# Fitting a helical minibinder to a Rhodobacterales polyketide cyclase family protein

A binder for this site had to meet two kinds of chemistry at once. A helical stretch offered tryptophan, proline and other nonpolar side chains, while the adjoining loops mixed nonpolar groups with charges of both signs. The problem was to cover the oily surface without leaving those charges poorly partnered.

The target was a Rhodobacterales protein of the polyketide cyclase / dehydrase and lipid transport family, possibly a single domain of it: MASRILTSEWRVPGTVEEVVDVLGDAEALTDWWGDVYLSVEILKDGDEKGVGRVVAFHSRGKLPHTLRWQGEVISVQDDGWTIRASGDLEGQGVWTFAQEGDVAVARYVWTVDVERPWMRIMAPLLWPVFIANHKWAMARGEEGLRRELVRRRSG

The starting design was a 66-residue minibinder: SELLRRYLYRILPGFEKAEPILRRRAEERARKNPDSGEAQARIQRELEEDLADMNAFAAFVRRLLQ

Predicted complex (target, then binder):
Amino acid sequence: MASRILTSEWRVPGTVEEVVDVLGDAEALTDWWGDVYLSVEILKDGDEKGVGRVVAFHSRGKLPHTLRWQGEVISVQDDGWTIRASGDLEGQGVWTFAQEGDVAVARYVWTVDVERPWMRIMAPLLWPVFIANHKWAMARGEEGLRRELVRRRSG
Amino acid sequence: SELLRRYLYRILPGFEKAEPILRRRAEERARKNPDSGEAQARIQRELEEDLADMNAFAAFVRRLLQ
């Protein structure tokens, strides 16, 4: 079973604190990242730092299927956090954040495999499609985040 | 683009080849539970759902090639 590593970098005007607040507001994902997130449900609260929080996602891309999966925060570092994914997607995501002047830089490293039986068989042939779909979803997220930060500042 | 069309033509036979693999794996799972009607029914349902999902994706690919 070969997982793929997919890296994205978001660069948005704002502070890391603002970005972290938006990303941590899981139920708002359907508002600002609604191209991808069809529904979001918090299944478990985490501890004071957020470790152990479990969120259920129903998500889409440009392909005809949707995915149902869960993300659990398994660790929180000074500069980010790690999510374990399970369900239709299996793997982990690592968010890291840095402030560069007036720009917040968010990096996401997604290490993932698909779990539907037909997708596992076809994955060697379909990875270019899955990668393109992931890049599309992340691009929608960066643009959505920029708009959401402006919206929250305006009030 | 011509590169996208060539790629899509290359993956289409994969869907046809995957179906007998999925059916064989389901049959193997069923043989391991010969006395459980519920397990047999669940295995068949999961297979049918997986094949339907794959076939919808294959239809999408074929539409892109038209």

The binder's first helix lay along the target's helical residues from P117 to V129. Its second helix met target W118 and the loops carrying L63 to H65 and R116. Every structure and outcome here was computed, and none was measured. A script chose the changes, each time altering the best design so far, against which the variant was then compared.

## 1. L22K, F57W and F60H

Binder L22 rested against target P117, W118 and I121. On the second helix, F57 touched target L63, P64, H65, W118 and L126, and F60 touched P64. With all three changed, predicted binding was far weaker, and the starting design was retained.

No reliable complex emerged. A charge on a nonpolar patch, a bulkier ring and a more polar ring were all plausible liabilities, but their effects could not be separated.

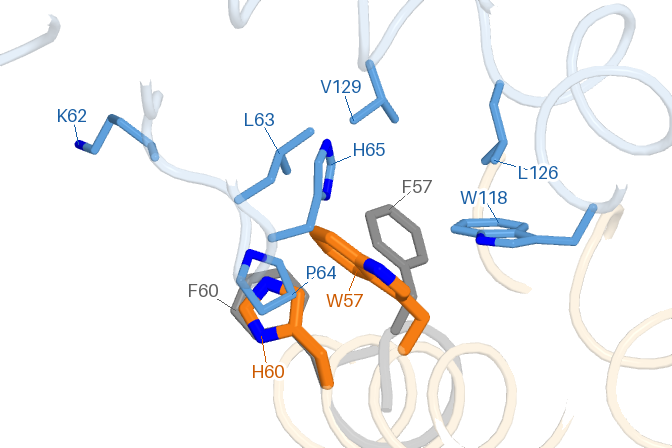
F57W and F60H are overlaid on the earlier pose near target L63, P64 and W118, with old side chains gray, new ones orange and target residues blue. Dashes in these pictures mark polar contacts in a single prediction; the text follows the consensus of the predictions, so the two can differ.

## 2. E49R

Binder E49, on the second helix, had no persistent contact with the target. Arginine there improved predicted binding and was carried forward.

R49 lay against target R116 despite their like charges. Binder D50 gained a salt bridge to R116, and D53 and A56 reached target H65 and P64, although a few contacts faded, including the D53 hydrogen bond to W118. Removing a negative charge from an acidic stretch of the binder, near target D88, may have helped this helix settle.

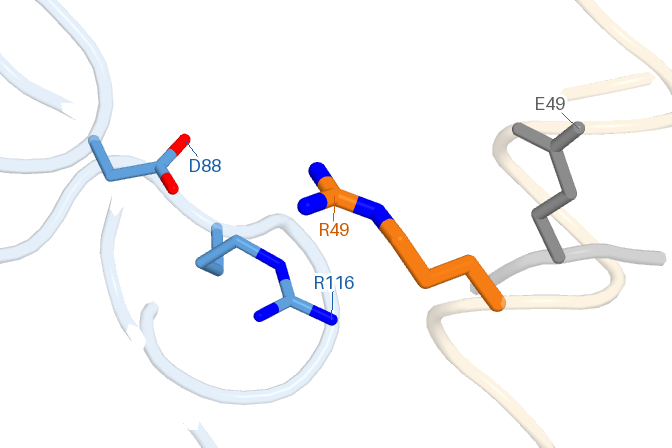
E49R is shown with target D88 and R116.

## 3. F15Y, M54L and F57Y

Binder F15 touched target M122, M54 touched W118, and F57 spanned L63, P64, W118, L126 and V129. This variant was predicted to weaken binding and was set aside.

Y15 kept its partner, but L54 only grazed W118, Y57 lost L126 and V129, and binder D50 lost its hydrogen bond to the W118 backbone. The added hydroxyls or the branched leucine may have loosened the fit.

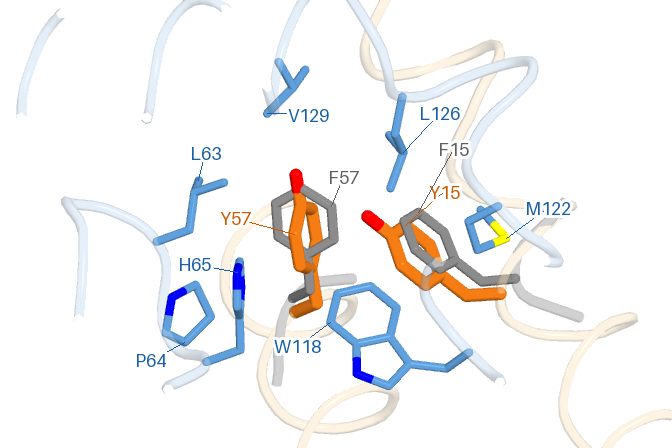
F57Y and F15Y appear among target L63, P64, W118, M122, L126 and V129.

## 4. D53S

Binder D53 formed a salt bridge with target R116 and lay against H65 and W118. Serine reduced predicted binding sharply, so the aspartate stayed.

S53 made a hydrogen bond to W118, but its short, neutral side chain could not replace the ion pair. Binder R49 and D50 lost their side-chain contacts with R116 too, suggesting that D53 helped organize the whole charged cluster.

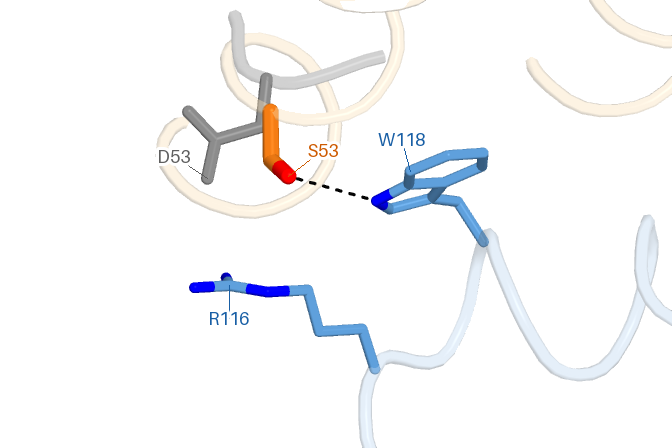
D53S is shown with target R116 and W118, the old binder overlaid on the new pose.

## 5. F15L

On the first helix, binder F15 leaned on target M122. With leucine in its place, predicted binding was stronger, and this variant became the best design so far.

L15 touched both M122 and W118, while binder A18 came against M122. A smaller, still nonpolar side chain probably let the helices nest more comfortably than an aromatic ring had.

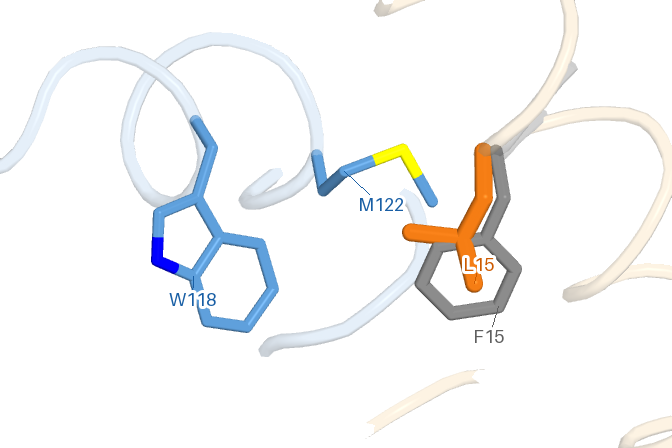
F15L is drawn beside target W118 and M122.

## 6. K32E

Binder K32, further along the first helix, made no lasting target contact. Reversing its charge left predicted binding essentially unchanged, and the change was not kept. E32 found no partner either, so the position was probably too remote to matter.

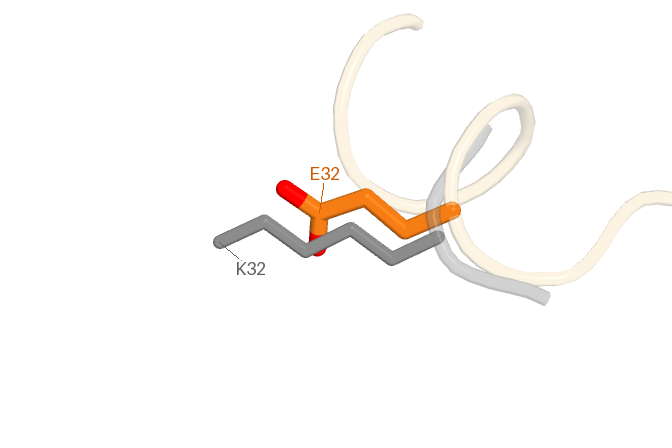
K32E is shown with no target residue near enough to draw.

## 7. P20A, F57L and F60M

Binder P20 sat in the first helix, off the interface. F57 touched target L63, W118, L126 and V129, and F60 touched L63 and P64. Together, the changes were predicted to stabilize the complex, and all were carried forward.

A20 stayed clear of the target, L57 touched only W118, and M60 kept L63 and P64. Binder A18 gained target I121, while L15 lost W118. These contacts did not explain the gain. Replacing proline may have steadied the helix, or aliphatic side chains may have fitted more easily, but no change was tested alone.

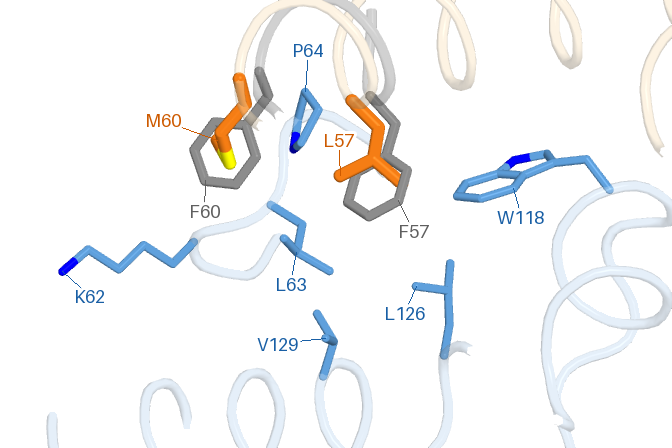
F57L and F60M appear with target L63, P64, W118, L126 and V129.

## 8. R10I

Binder R10, early in the first helix, only brushed target L125. Isoleucine made no clear difference to predicted binding, and arginine was retained. I10 did settle against L125, but extra nonpolar contact at this edge apparently added little.

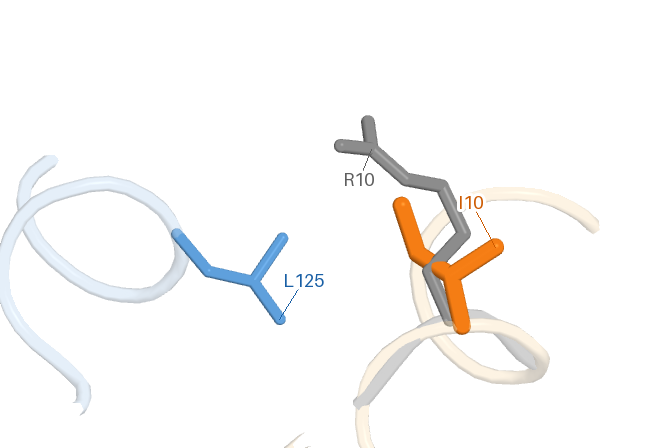
R10I is shown next to target L125.

## 9. D50I

Binder D50 paired with target R116, lay against W118 and hydrogen-bonded to its backbone. The isoleucine variant was much less likely to bind, by the model, and was discarded.

It yielded no dependable pose. Isoleucine could supply neither a negative charge nor a side-chain hydrogen bond acceptor, which probably left both target groups unsatisfied.

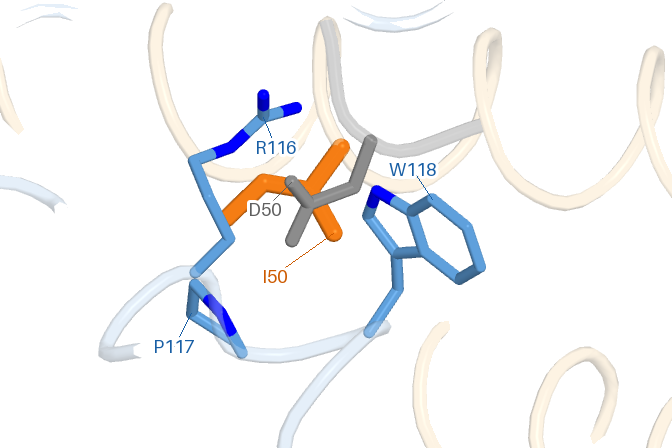
D50I is overlaid on the earlier pose beside target R116, P117 and W118.

## 10. D50Y

Tyrosine next replaced the same binder aspartate, the partner of target R116 and the W118 backbone. Predicted binding was greatly reduced, and D50 remained.

The model could not place this binder with confidence. Tyrosine can form hydrogen bonds, but its hydroxyl is neutral and sits beyond a large ring. Both replacements pointed to a need for a compact, charged acceptor.

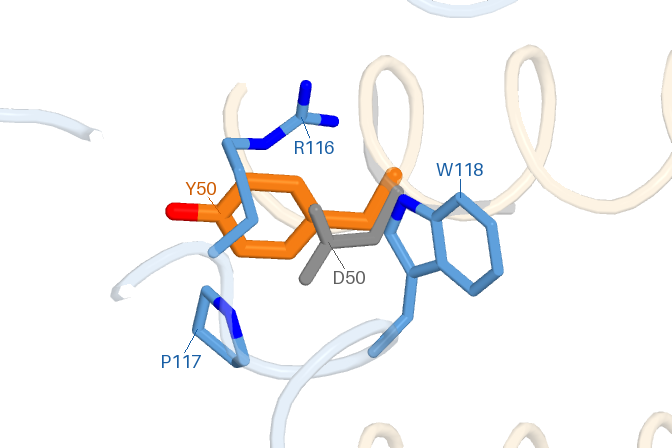
D50Y is overlaid on the earlier pose with target R116, P117 and W118.

## 11. R25Q, R49Q and L57Q

Binder R25 grazed target I121, and L57 touched W118. By this stage R49 lay against target R116 and near R68, formed a salt bridge with D88 and hydrogen-bonded to the T66 backbone. The glutamines were predicted to destabilize the complex severely and were not adopted.

Q25 had no steady partner, Q49 scarcely reached R116, and Q57 still touched W118. Binder contacts along the target's L63 to H65 loop also shifted. A polar amide at nonpolar position 57 was one possible cause, though this variant could not isolate it.

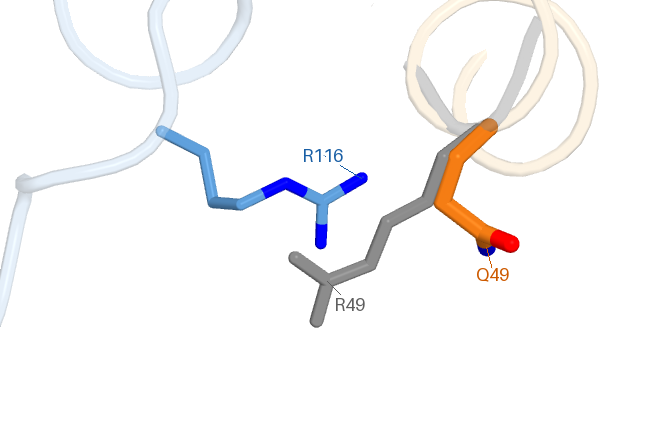
R49Q is shown with target R116, the old binder overlaid on the new pose.

## 12. I11L, R25P and L57K

Binder I11 touched target L126, R25 lightly met I121, and L57 rested on W118. Predicted binding became much weaker, leaving the best design so far in place.

No credible pose was found. Proline could have disrupted the first helix, and lysine could have buried a charge, while even the conservative I11L could not be cleared.

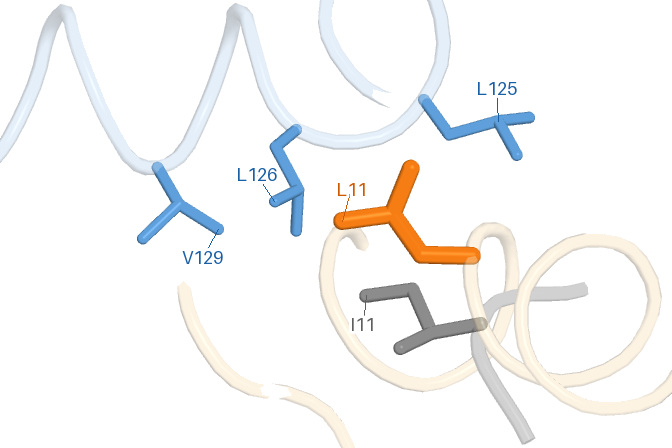
I11L appears with target L125, L126 and V129.

## 13. Y7L

Binder Y7 hydrogen-bonded to the backbone of target L125 and touched L125 and V129. Predicted binding was about the same with leucine, and tyrosine was kept. L7 retained only the nonpolar contact with L125, suggesting that the peripheral hydrogen bond was dispensable.

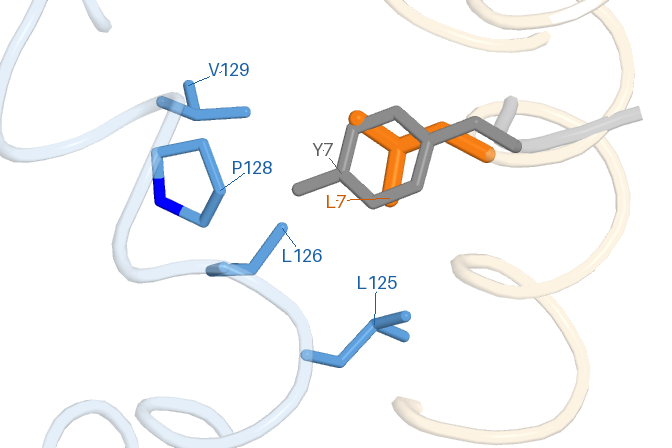
Y7L is drawn with target L125, L126, P128 and V129.

## 14. R49Q

This change was now made alone, removing the binder arginine that engaged target T66, D88 and R116. Predicted binding held roughly level, and R49 stayed.

Q49 still lay against R116 but lost the salt bridge and backbone hydrogen bond, perhaps offset by relief from repulsion by target R68 and R116. The earlier gain from E49R may therefore have come mainly from removing glutamate. The loss in variant 11 probably involved R25Q, L57Q or the combination.

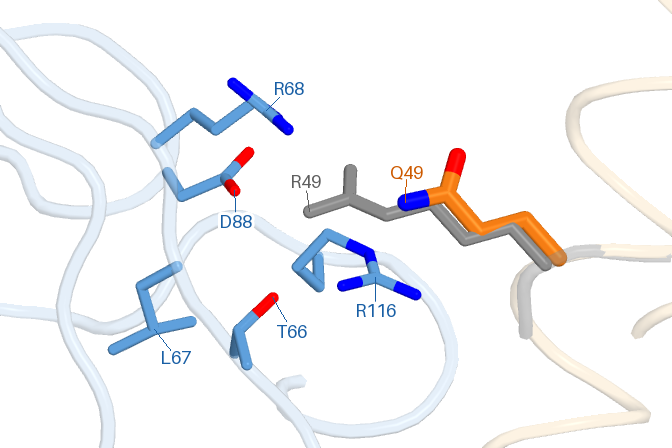
R49Q is shown among target T66, R68, D88 and R116.

## 15. I11F, L22N and D53E

Binder I11 touched target L126, L22 covered P117, W118 and I121, and D53 met H65, W118 and R116. The variant was predicted to weaken binding greatly and was dropped.

F11 added contacts with M122 and L125, and E53 kept the salt bridge while adding hydrogen bonds to W118 and the T66 backbone. N22, however, lost I121 and hardly reached P117 or W118. Lost nonpolar cover may have outweighed the additions, though either larger side chain could also have strained the fit.

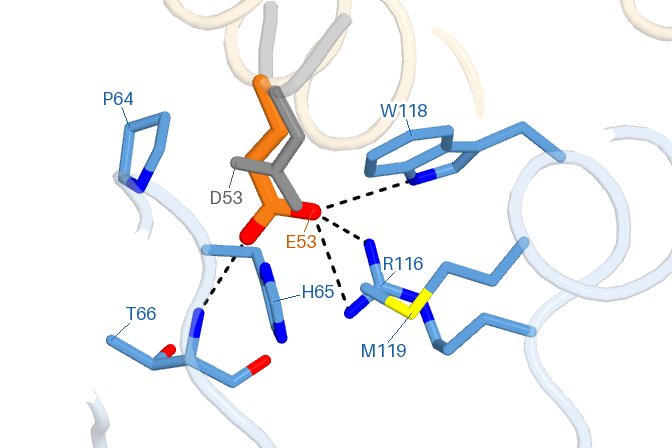
D53E appears with target H65, T66, R116 and W118.

## 16. Y7L, D53Y and L57W

Binder Y7 met target L125 and V129, D53 paired with R116 beside H65 and W118, and L57 touched W118. Predicted binding was reduced drastically, and none of the changes was kept.

The complex had no trustworthy pose. Since Y7L alone had been neutral, the likelier causes were the lost charge at 53 and crowding by large rings near W118.

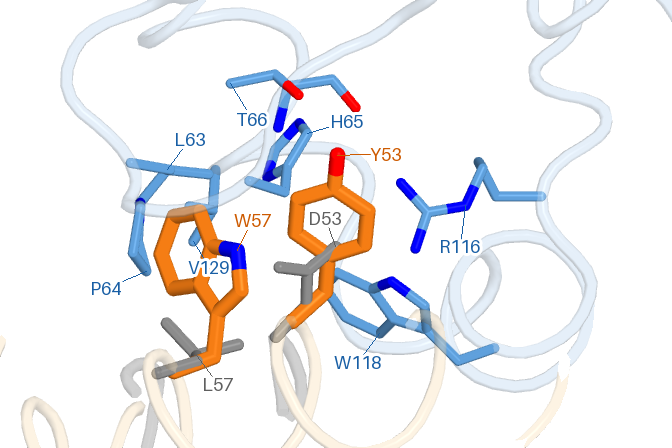
L57W and D53Y are overlaid on the earlier pose near target P64, H65, R116 and W118.

## The resulting design

The best design overall came from variant 7 and carried F15L, P20A, E49R, F57L and F60M. Its predicted binding was far stronger than that of the start, and its interface was modelled with confidence.

Its sequence was: SELLRRYLYRILPGLEKAEAILRRRAEERARKNPDSGEAQARIQRELERDLADMNALAAMVRRLLQ

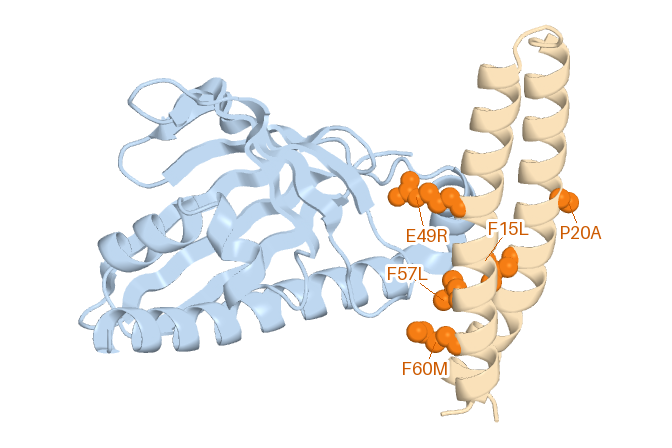
The final complex shows the target in pale blue, the binder in pale orange and side chains that differ from the start as orange spheres.

## What the target wanted from a binder

The predictions favored aspartates at binder positions 50 and 53, both paired with target R116, with D50 also accepting a hydrogen bond from the W118 backbone. Neutral replacements tested singly were very costly. At neighboring position 49, arginine was preferred to glutamate, and glutamine served about as well as arginine.

Around this polar anchor, the predictions favored moderate-sized nonpolar side chains. Binder L22, M54 and L57 enclosed target W118, while I11, L15, A18 and I21 followed L126, M122 and I121, and A56 and M60 met the loop at L63 and P64. Leucine's advantage over phenylalanine at 15 was shown directly, whereas A20, L57 and M60 were supported only as a group. The single changes at 7, 10 and 32 mattered little.

On the weaker evidence of combined changes, the predictions argued against polar or charged residues at 22 and 57, tryptophan at 57, and proline within the first helix. Extra contacts alone did not ensure stronger predicted binding.